Reading a nanobody interface on a bacterial MoaD/ThiS family protein

A glutamate on one helix of this target, a bacterial MoaD/ThiS family protein, places a negative charge beside a stretch of largely nonpolar surface. The binder is a 122-residue nanobody, numbered sequentially along its chain. All structures and outcomes here are computed predictions, judged at the interface, and none is a measurement.

Target sequence: MASVVLPAALRDVAGRDGRIEIDARNVRELFRRLREAYPALAELTEAGLAVSIDGEIVPDPMLEELRPDSEVHFLPQIGGG

Starting nanobody: QVQLQESGGGSVQAGGSLKLSCAASGRTSDIFIMGWFRQAPGQDREFVATILRGGGTSYADSVKGRFTISRDNAKNTGYLQMNSLKPEDTAVYYCAAISLEDLGEDWDSAYWGQGTQVTVSS

Predicted starting complex, target first:
Amino acid sequence: MASVVLPAALRDVAGRDGRIEIDARNVRELFRRLREAYPALAELTEAGLAVSIDGEIVPDPMLEELRPDSEVHFLPQIGGG
Amino acid sequence: QVQLQESGGGSVQAGGSLKLSCAASGRTSDIFIMGWFRQAPGQDREFVATILRGGGTSYADSVKGRFTISRDNAKNTGYLQMNSLKPEDTAVYYCAAISLEDLGEDWDSAYWGQGTQVTVSS
Repeated sequence: MASVVLPAALRDVAGRDGRIEIDARNVRELFRRLREAYPALAELTEAGLAVSIDGEIVPDPMLEELRPDSEVHFLPQIGGG
Repeated sequence: QVQLQESGGGSVQAGGSLKLSCAASGRTSDIFIMGWFRQAPGQDREFVATILRGGGTSYADSVKGRFTISRDNAKNTGYLQMNSLKPEDTAVYYCAAISLEDLGEDWDSAYWGQGTQVTVSS
């Protein structure tokens, strides 16, 4: 299952350490299942944020495939104006 | 730069209600997360509630069902409605905000208000 690591300020929304385990093969599916399980986090997946997947920064993540144990982090919006 | 100004604190009897406001000024268009924290004398600062720009909310277990966080994005103002107040809710309440630029940082890097006192008498 892939792990989603929430921004630190949102760690209390979905458990003790802000990690959510989701069965997903790609980011589009991951975000859909995240919204279904945690509707309060919906804007996080809809704000157009870059992510880190297994330590690599991905500016446009919706097309990206995931390994069964991928770790996904949301990144701050930088210089986007 | 964002400046936050809390208001609405005061003294009430147990079982009473108060509504806190947090007015943001400055570069407010980037505020993504607003939150409320509280600190009683001799204790660590305690998380109370958060709200995302789109309306998603989260609450500490100790206040669920009694407190409601909200925000008016057009007015750049957050609110904390506090009902069924208990003496244990007595604290200085702080508003905090995190911009999209600072997303991924913890609350120590947030913008903070100066706090407003809430006192609940038994």

Each variant is built on, and compared with, the best design so far, called the template. Changed residues always belong to the nanobody.

Gly54, in CDR2, makes a backbone hydrogen bond to the target's Glu43. Is Gly54→Arg good or bad for predicted binding?

Result: Good, and this variant becomes the template. Arg54 keeps the hydrogen bond, packs against Glu43 and forms a salt bridge with the target's Glu46. Elsewhere, nanobody Phe47 reaches target Asp12, while CDR3 loses contacts with Gln77 and Pro76. A long, positive side chain probably suits this acidic face of the helix.

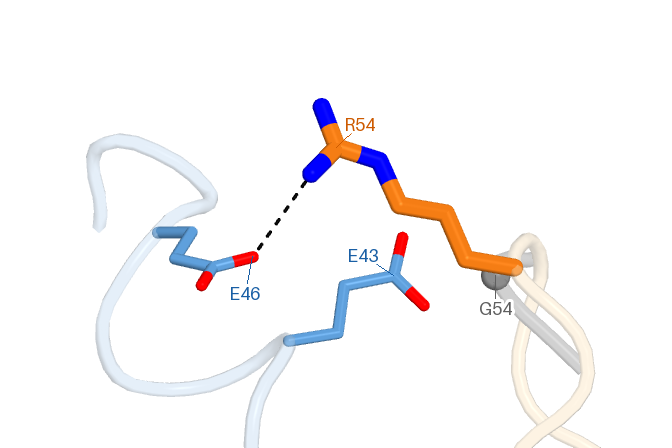
Gly54→Arg beside target Glu43 and Glu46, with the old side chain gray, the new one orange and target residues blue. Throughout, dashed lines are the polar contacts of just the one model drawn; the discussion ignores those that don't recur across predictions.

Ile33, in CDR1, rests against the target's Leu10. Can the Ile33→Arg variant out-bind the template in the prediction?

Result: No, it falls far short and is dropped. The variant has no reliable placement on the target. The likely problem is that a long, charged side chain replaces a compact hydrophobic partner for Leu10.

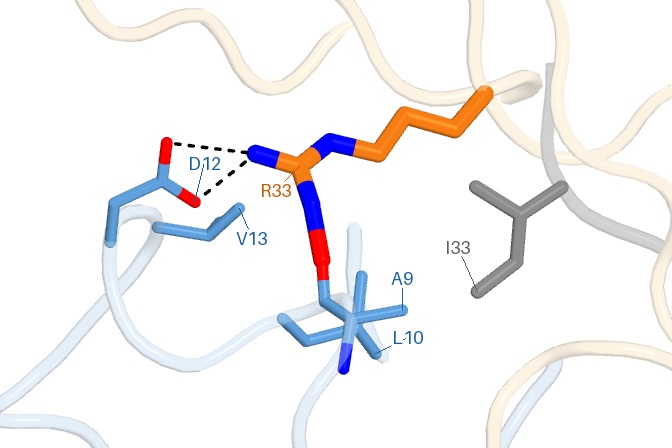
Ile33→Arg with target Ala9, Leu10, Asp12 and Val13.

Gly56, in CDR2, just grazes the target's Ala40. Which label fits the predicted effect of Gly56→Val: beneficial, detrimental or neutral?

Result: Detrimental, so Gly56 stays. No dependable binding arrangement emerges. The loop may need glycine's backbone freedom, or may lack room for a side chain here.

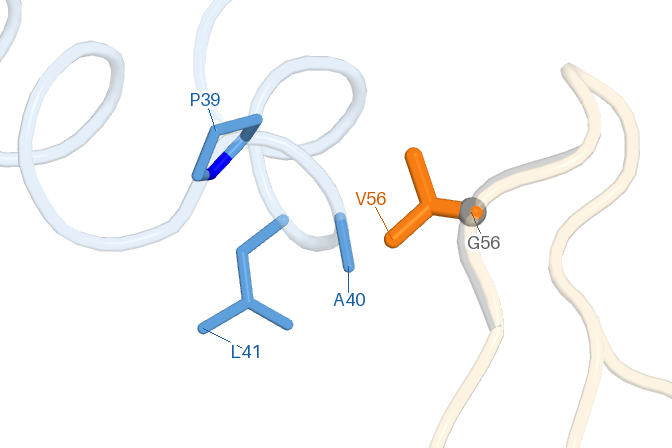
Gly56→Val laid onto the template's pose, near target Pro39, Ala40 and Leu41.

Leu52, in CDR2, packs against the target's Leu10 and Glu43, and Leu100, in CDR3, against its Leu49. Are Leu52→Trp and Leu100→Pro together good or bad for modelled binding?

Result: Very bad, and neither is kept. The complex cannot be modelled with confidence. Tryptophan could crowd the helix and proline could distort CDR3, but their effects cannot be separated.

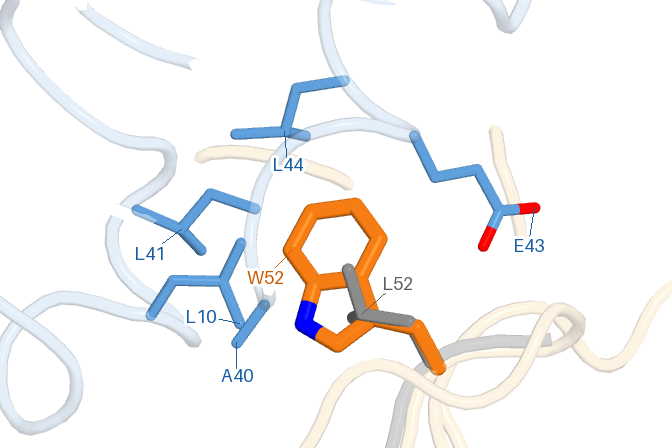
Leu52→Trp laid onto the template's pose, among target Leu10, Ala40, Leu41, Glu43 and Leu44.

In CDR3, Glu101 brushes the target's Pro76, while Leu103 lies against its Pro7 and Leu49. Is a variant with Glu101→Trp and Leu103→Met expected to out-bind the template?

Result: No, it falls short, and the template stands. Its position on the target is uncertain, leaving no contacts to explain the loss or to single out either change.

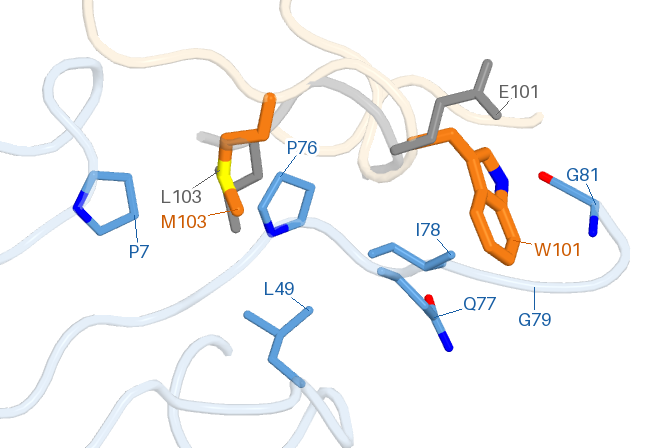
Glu101→Trp and Leu103→Met with target Pro7, Leu49, Pro76 and nearby tail residues.

Leu103 still touches the target's Pro7 and Leu49, whereas Ser109, also in CDR3, has no consistent partner. Is the predicted effect of Leu103→Ile with Ser109→Phe beneficial, detrimental or neutral?

Result: Beneficial, and both changes enter the template. The nanobody shifts on the target, with Ile103 meeting Pro76 and Phe109 covering Ala9. Its Phe47 and Thr50 gain contacts with target Val13 and Leu10, and its Asp106 forms a backbone hydrogen bond with Ala8, although Trp107 loses its hold on Ala9. Better coverage of this nonpolar stretch plausibly explains the gain, which belongs to the pair.

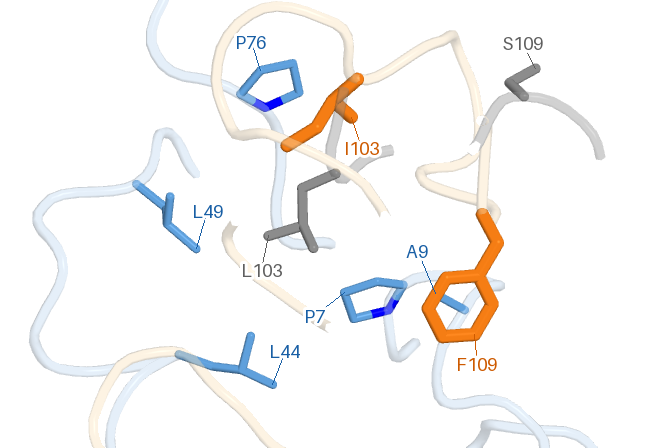
Leu103→Ile and Ser109→Phe with target Pro7, Ala9, Leu44, Leu49 and Pro76.

Glu101 now makes no lasting contact with the target. Is Glu101→Arg good or bad for computed binding?

Result: Good, so Arg101 is carried forward. It only skims Gln77 and Gly79 to Gly81 in the target's tail. Nanobody Leu100 regains a backbone hydrogen bond with Gln77, and Trp107 packs against target Phe74. The benefit may be indirect, through a better seated CDR3 or a more favorable charge near the target's C-terminus.

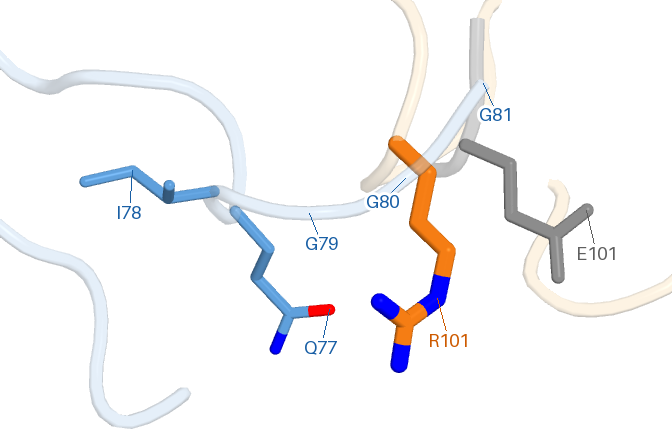
Glu101→Arg beside the target's tail, Gln77 through Gly81.

Leu52 leans on the target's Glu43. Asp108, in CDR3, touches target Ala8, hydrogen-bonds to the backbone of Ala9 and forms a salt bridge with Arg11. Can a variant with Leu52→Ile and Asp108→Tyr out-bind the template in the model?

Result: No, it falls far short and is set aside. No trustworthy arrangement is found. Tyrosine cannot supply the negative charge that pairs with Arg11, a plausible cost, though isoleucine's branching close to the backbone may also fit poorly.

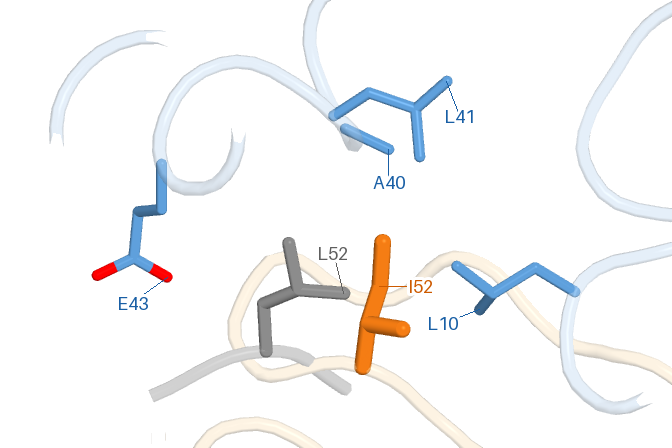
Leu52→Ile with target Leu10, Ala40, Leu41 and Glu43.

Phe32, in CDR1, sits against the target's Glu43 and Leu44. Which label fits Phe32→Tyr in the prediction: beneficial, detrimental or neutral?

Result: Detrimental, so Phe32 remains. Tyr32 keeps both contacts and also reaches target Leu49, but the salt bridge between nanobody Arg53 and Glu43 disappears. The added hydroxyl may disturb the fit around the helix, costing more than the extra packing returns.

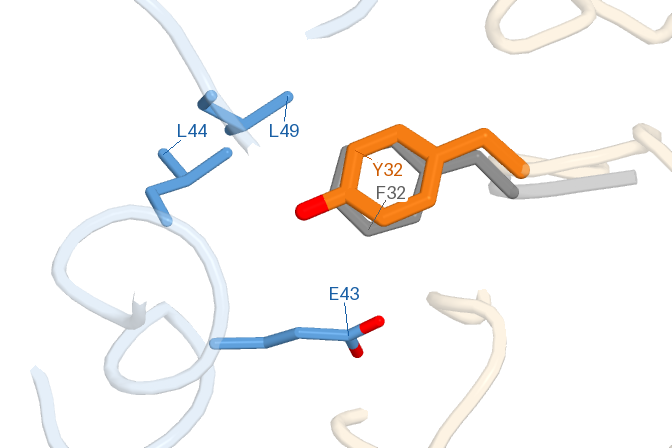
Phe32→Tyr with target Glu43, Leu44 and Leu49.

Phe32 contacts the target's Glu43 and Leu44, while Leu100 packs against its Gln77 and shares a backbone hydrogen bond with it. Are Phe32→Leu and Leu100→Phe good or bad for predicted binding?

Result: Very bad, and both are discarded. The nanobody has no convincing placement. Although both positions stay hydrophobic, one loses a ring and the other gains one, so shape may matter at either or both.

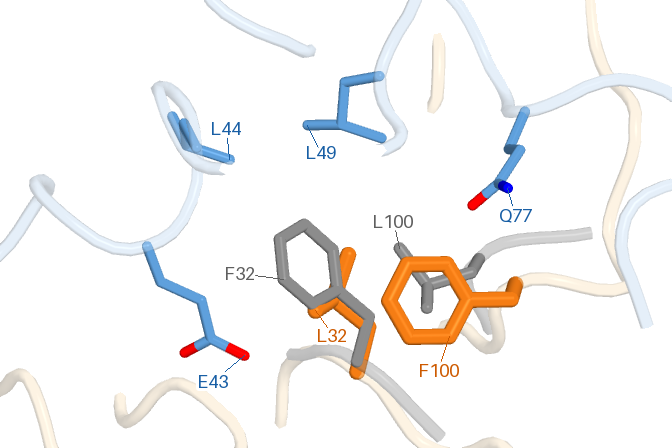
Phe32→Leu and Leu100→Phe with target Glu43, Leu44, Leu49 and Gln77.

Leu100 has the same packing and backbone bond with the target's Gln77. Is the Leu100→Val variant predicted to out-bind the template?

Result: No, it falls short, and leucine stays. Val100 preserves both interactions, so the contacts do not explain the loss. The shorter side chain may simply fill the space less well.

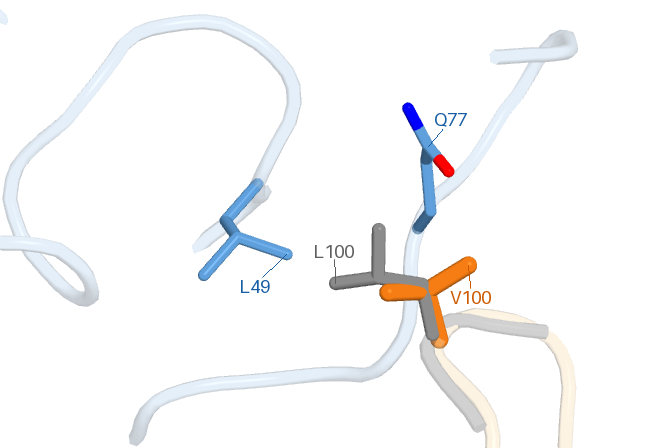
Leu100→Val with target Leu49 and Gln77.

Gly56 remains in faint contact with the target's Ala40. Is Gly56→Ser expected to be beneficial, detrimental or neutral?

Result: Strongly detrimental, and the template is unchanged. Ser56 packs against Ala40 and hydrogen-bonds to Glu43. However, nanobody Arg53 loses its salt bridge to Glu43, and Phe47 and Thr50 lose target Val13 and Leu10. Taken with the valine variant, this suggests that even a small side chain here unsettles CDR2.

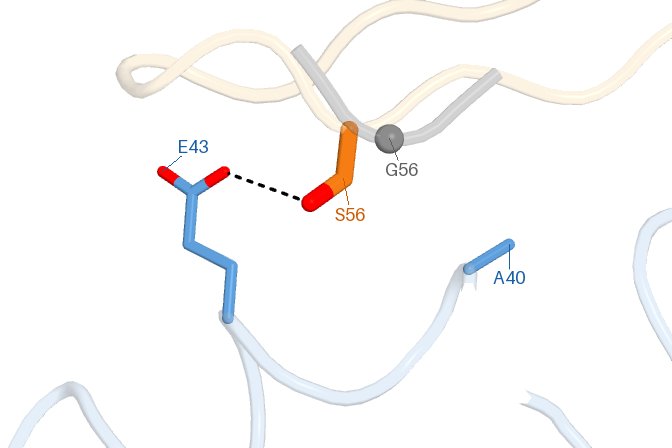
Gly56→Ser with target Ala40 and Glu43.

Phe32 and Leu52 both press on the target's Glu43, and Phe32 also meets its Leu44. Are Phe32→Pro and Leu52→Tyr good or bad for modelled binding?

Result: Very bad, so neither is retained. The prediction offers no credible complex. Proline removes an aromatic surface and constrains CDR1, while tyrosine adds bulk beside the helix, and either could be responsible.

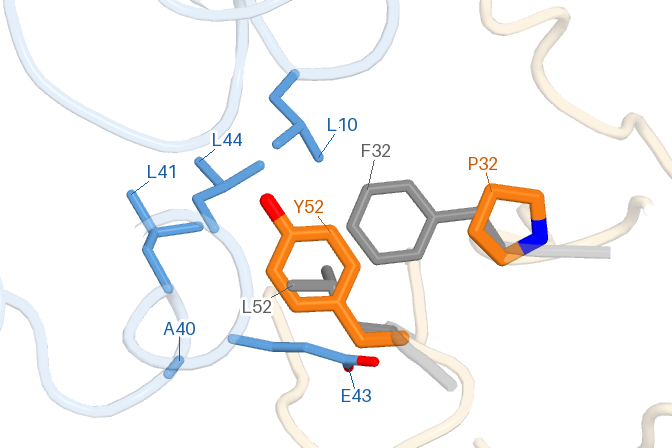
Phe32→Pro and Leu52→Tyr laid onto the template's pose, with target Leu10, Ala40, Leu41, Glu43 and Leu44.

In CDR3, Glu105 has no regular partner. Trp107 packs against the target's Pro7, Leu49, Phe74, Leu75 and Pro76, and makes backbone hydrogen bonds with Ala8 and Ala9. Can a variant with Glu105→Pro and Trp107→Arg out-bind the template in the prediction?

Result: Yes, it can, and it becomes the template. Arg107 only brushes Ala8 and Ala9, but Pro105 settles against target His73 and Leu75. Nanobody Leu100 and Ile103 pack on Leu49, and Ile103 also reaches Pro7. Backbone bonds from Leu100 to Gln77 and Asp106 to Ala8 are lost, as is Asp108's packing on Ala8. CDR3 appears to rearrange so that other nonpolar residues cover much of tryptophan's former patch, though neither change can take the credit alone.

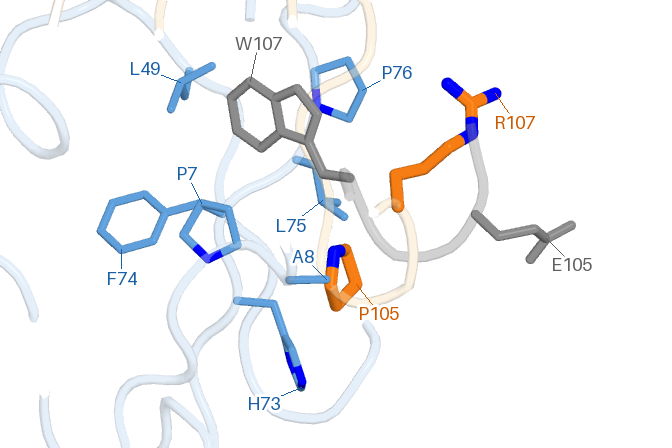
Glu105→Pro and Trp107→Arg with target Pro7, Ala8, Leu49 and His73 through Pro76.

Leu52 now touches the target's Leu41 and Glu43. Arg54 packs against Glu43, bonds to it through the backbone and forms salt bridges with Glu43 and Glu46. Is the computed effect of Leu52→Tyr with Arg54→Ala beneficial, detrimental or neutral?

Result: Strongly detrimental, and both are rejected. Tyr52 hydrogen-bonds to the backbone of target Ala40 and packs on Glu43 and Leu44, while Ala54 keeps only the backbone bond. Nanobody Arg107 gains a backbone bond to Ala9, but Arg53 loses its own to Glu43, Thr50 leaves Leu10, and Ile103 leaves Leu49. Removing the salt bridges probably hurts, and tyrosine may contribute.

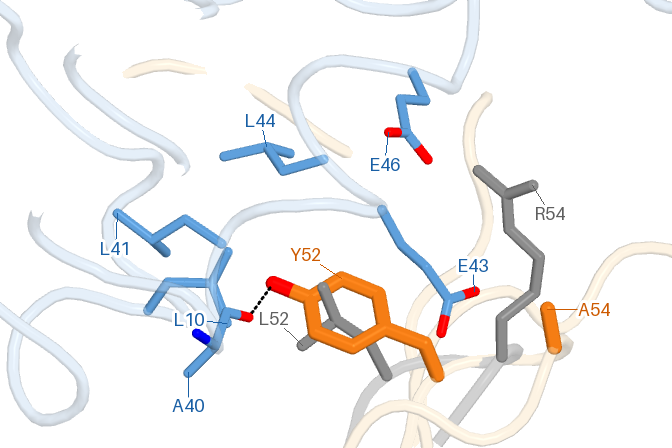
Leu52→Tyr and Arg54→Ala with target Leu10, Ala40, Leu41, Glu43, Leu44 and Glu46.

Arg101 lightly touches the target's Pro76, and Asp108 pairs with its Arg11. Are Arg101→Leu and Asp108→Leu good or bad for predicted binding?

Result: Very bad, and the template stands. No well-supported placement emerges. As with tyrosine at 108, losing the partner for Arg11 is a reasonable suspect, but the accompanying change prevents a firm conclusion.

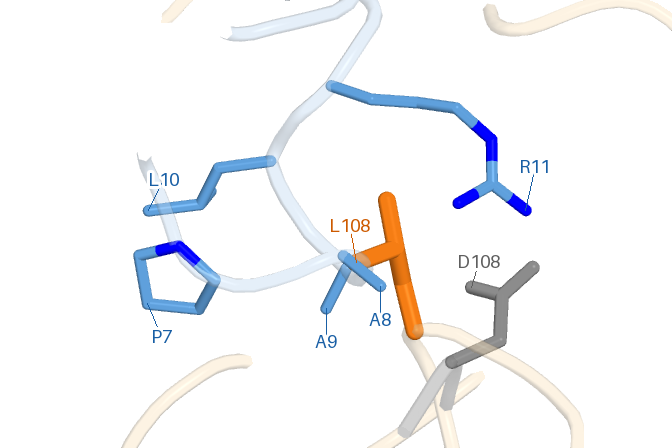
Asp108→Leu laid onto the template's pose, beside target Pro7 through Arg11.

The best design overall carries Gly54→Arg, Glu101→Arg, Leu103→Ile, Glu105→Pro, Trp107→Arg and Ser109→Phe. It has a confidently modelled interface and is predicted to bind far better than the starting nanobody.

Final nanobody: QVQLQESGGGSVQAGGSLKLSCAASGRTSDIFIMGWFRQAPGQDREFVATILRRGGTSYADSVKGRFTISRDNAKNTGYLQMNSLKPEDTAVYYCAAISLRDIGPDRDFAYWGQGTQVTVSS

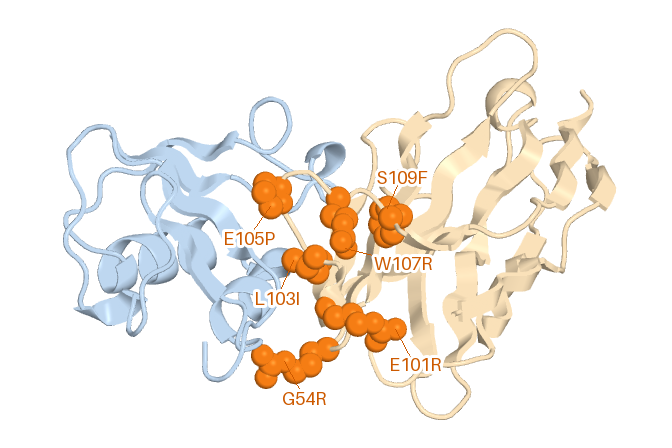
The whole final complex, with the target pale blue, the nanobody pale orange and side chains that differ from the start as orange spheres.

On this target, the predictions favor positive charge against Glu43 and Glu46, supplied by nanobody Arg53 and Arg54, with Phe32 and Leu52 packing along the same helix. They also favor largely nonpolar cover for target Ala9, Leu10 and Val13, provided by Ile33, Phe47, Thr50, Ile98 and Phe109. In CDR3, Leu100 and Ile103 cover the patch formed by target Leu49 and Pro7, Pro105 meets His73 and Leu75, and Gly104 bonds to the backbone of Ala8. Arginine is preferred to glutamate at 101, and an acidic residue at 108 seems worth keeping opposite Arg11.

The predictions argue against arginine at 33, replacing Gly56, adding a hydroxyl to Phe32 and shortening Leu100. Replacing Leu52 or Asp108 also looks risky, although both are tested only alongside other changes. Above all, they favor preserving the charge pairs and nonpolar fit together, since a new local contact can come at the expense of both.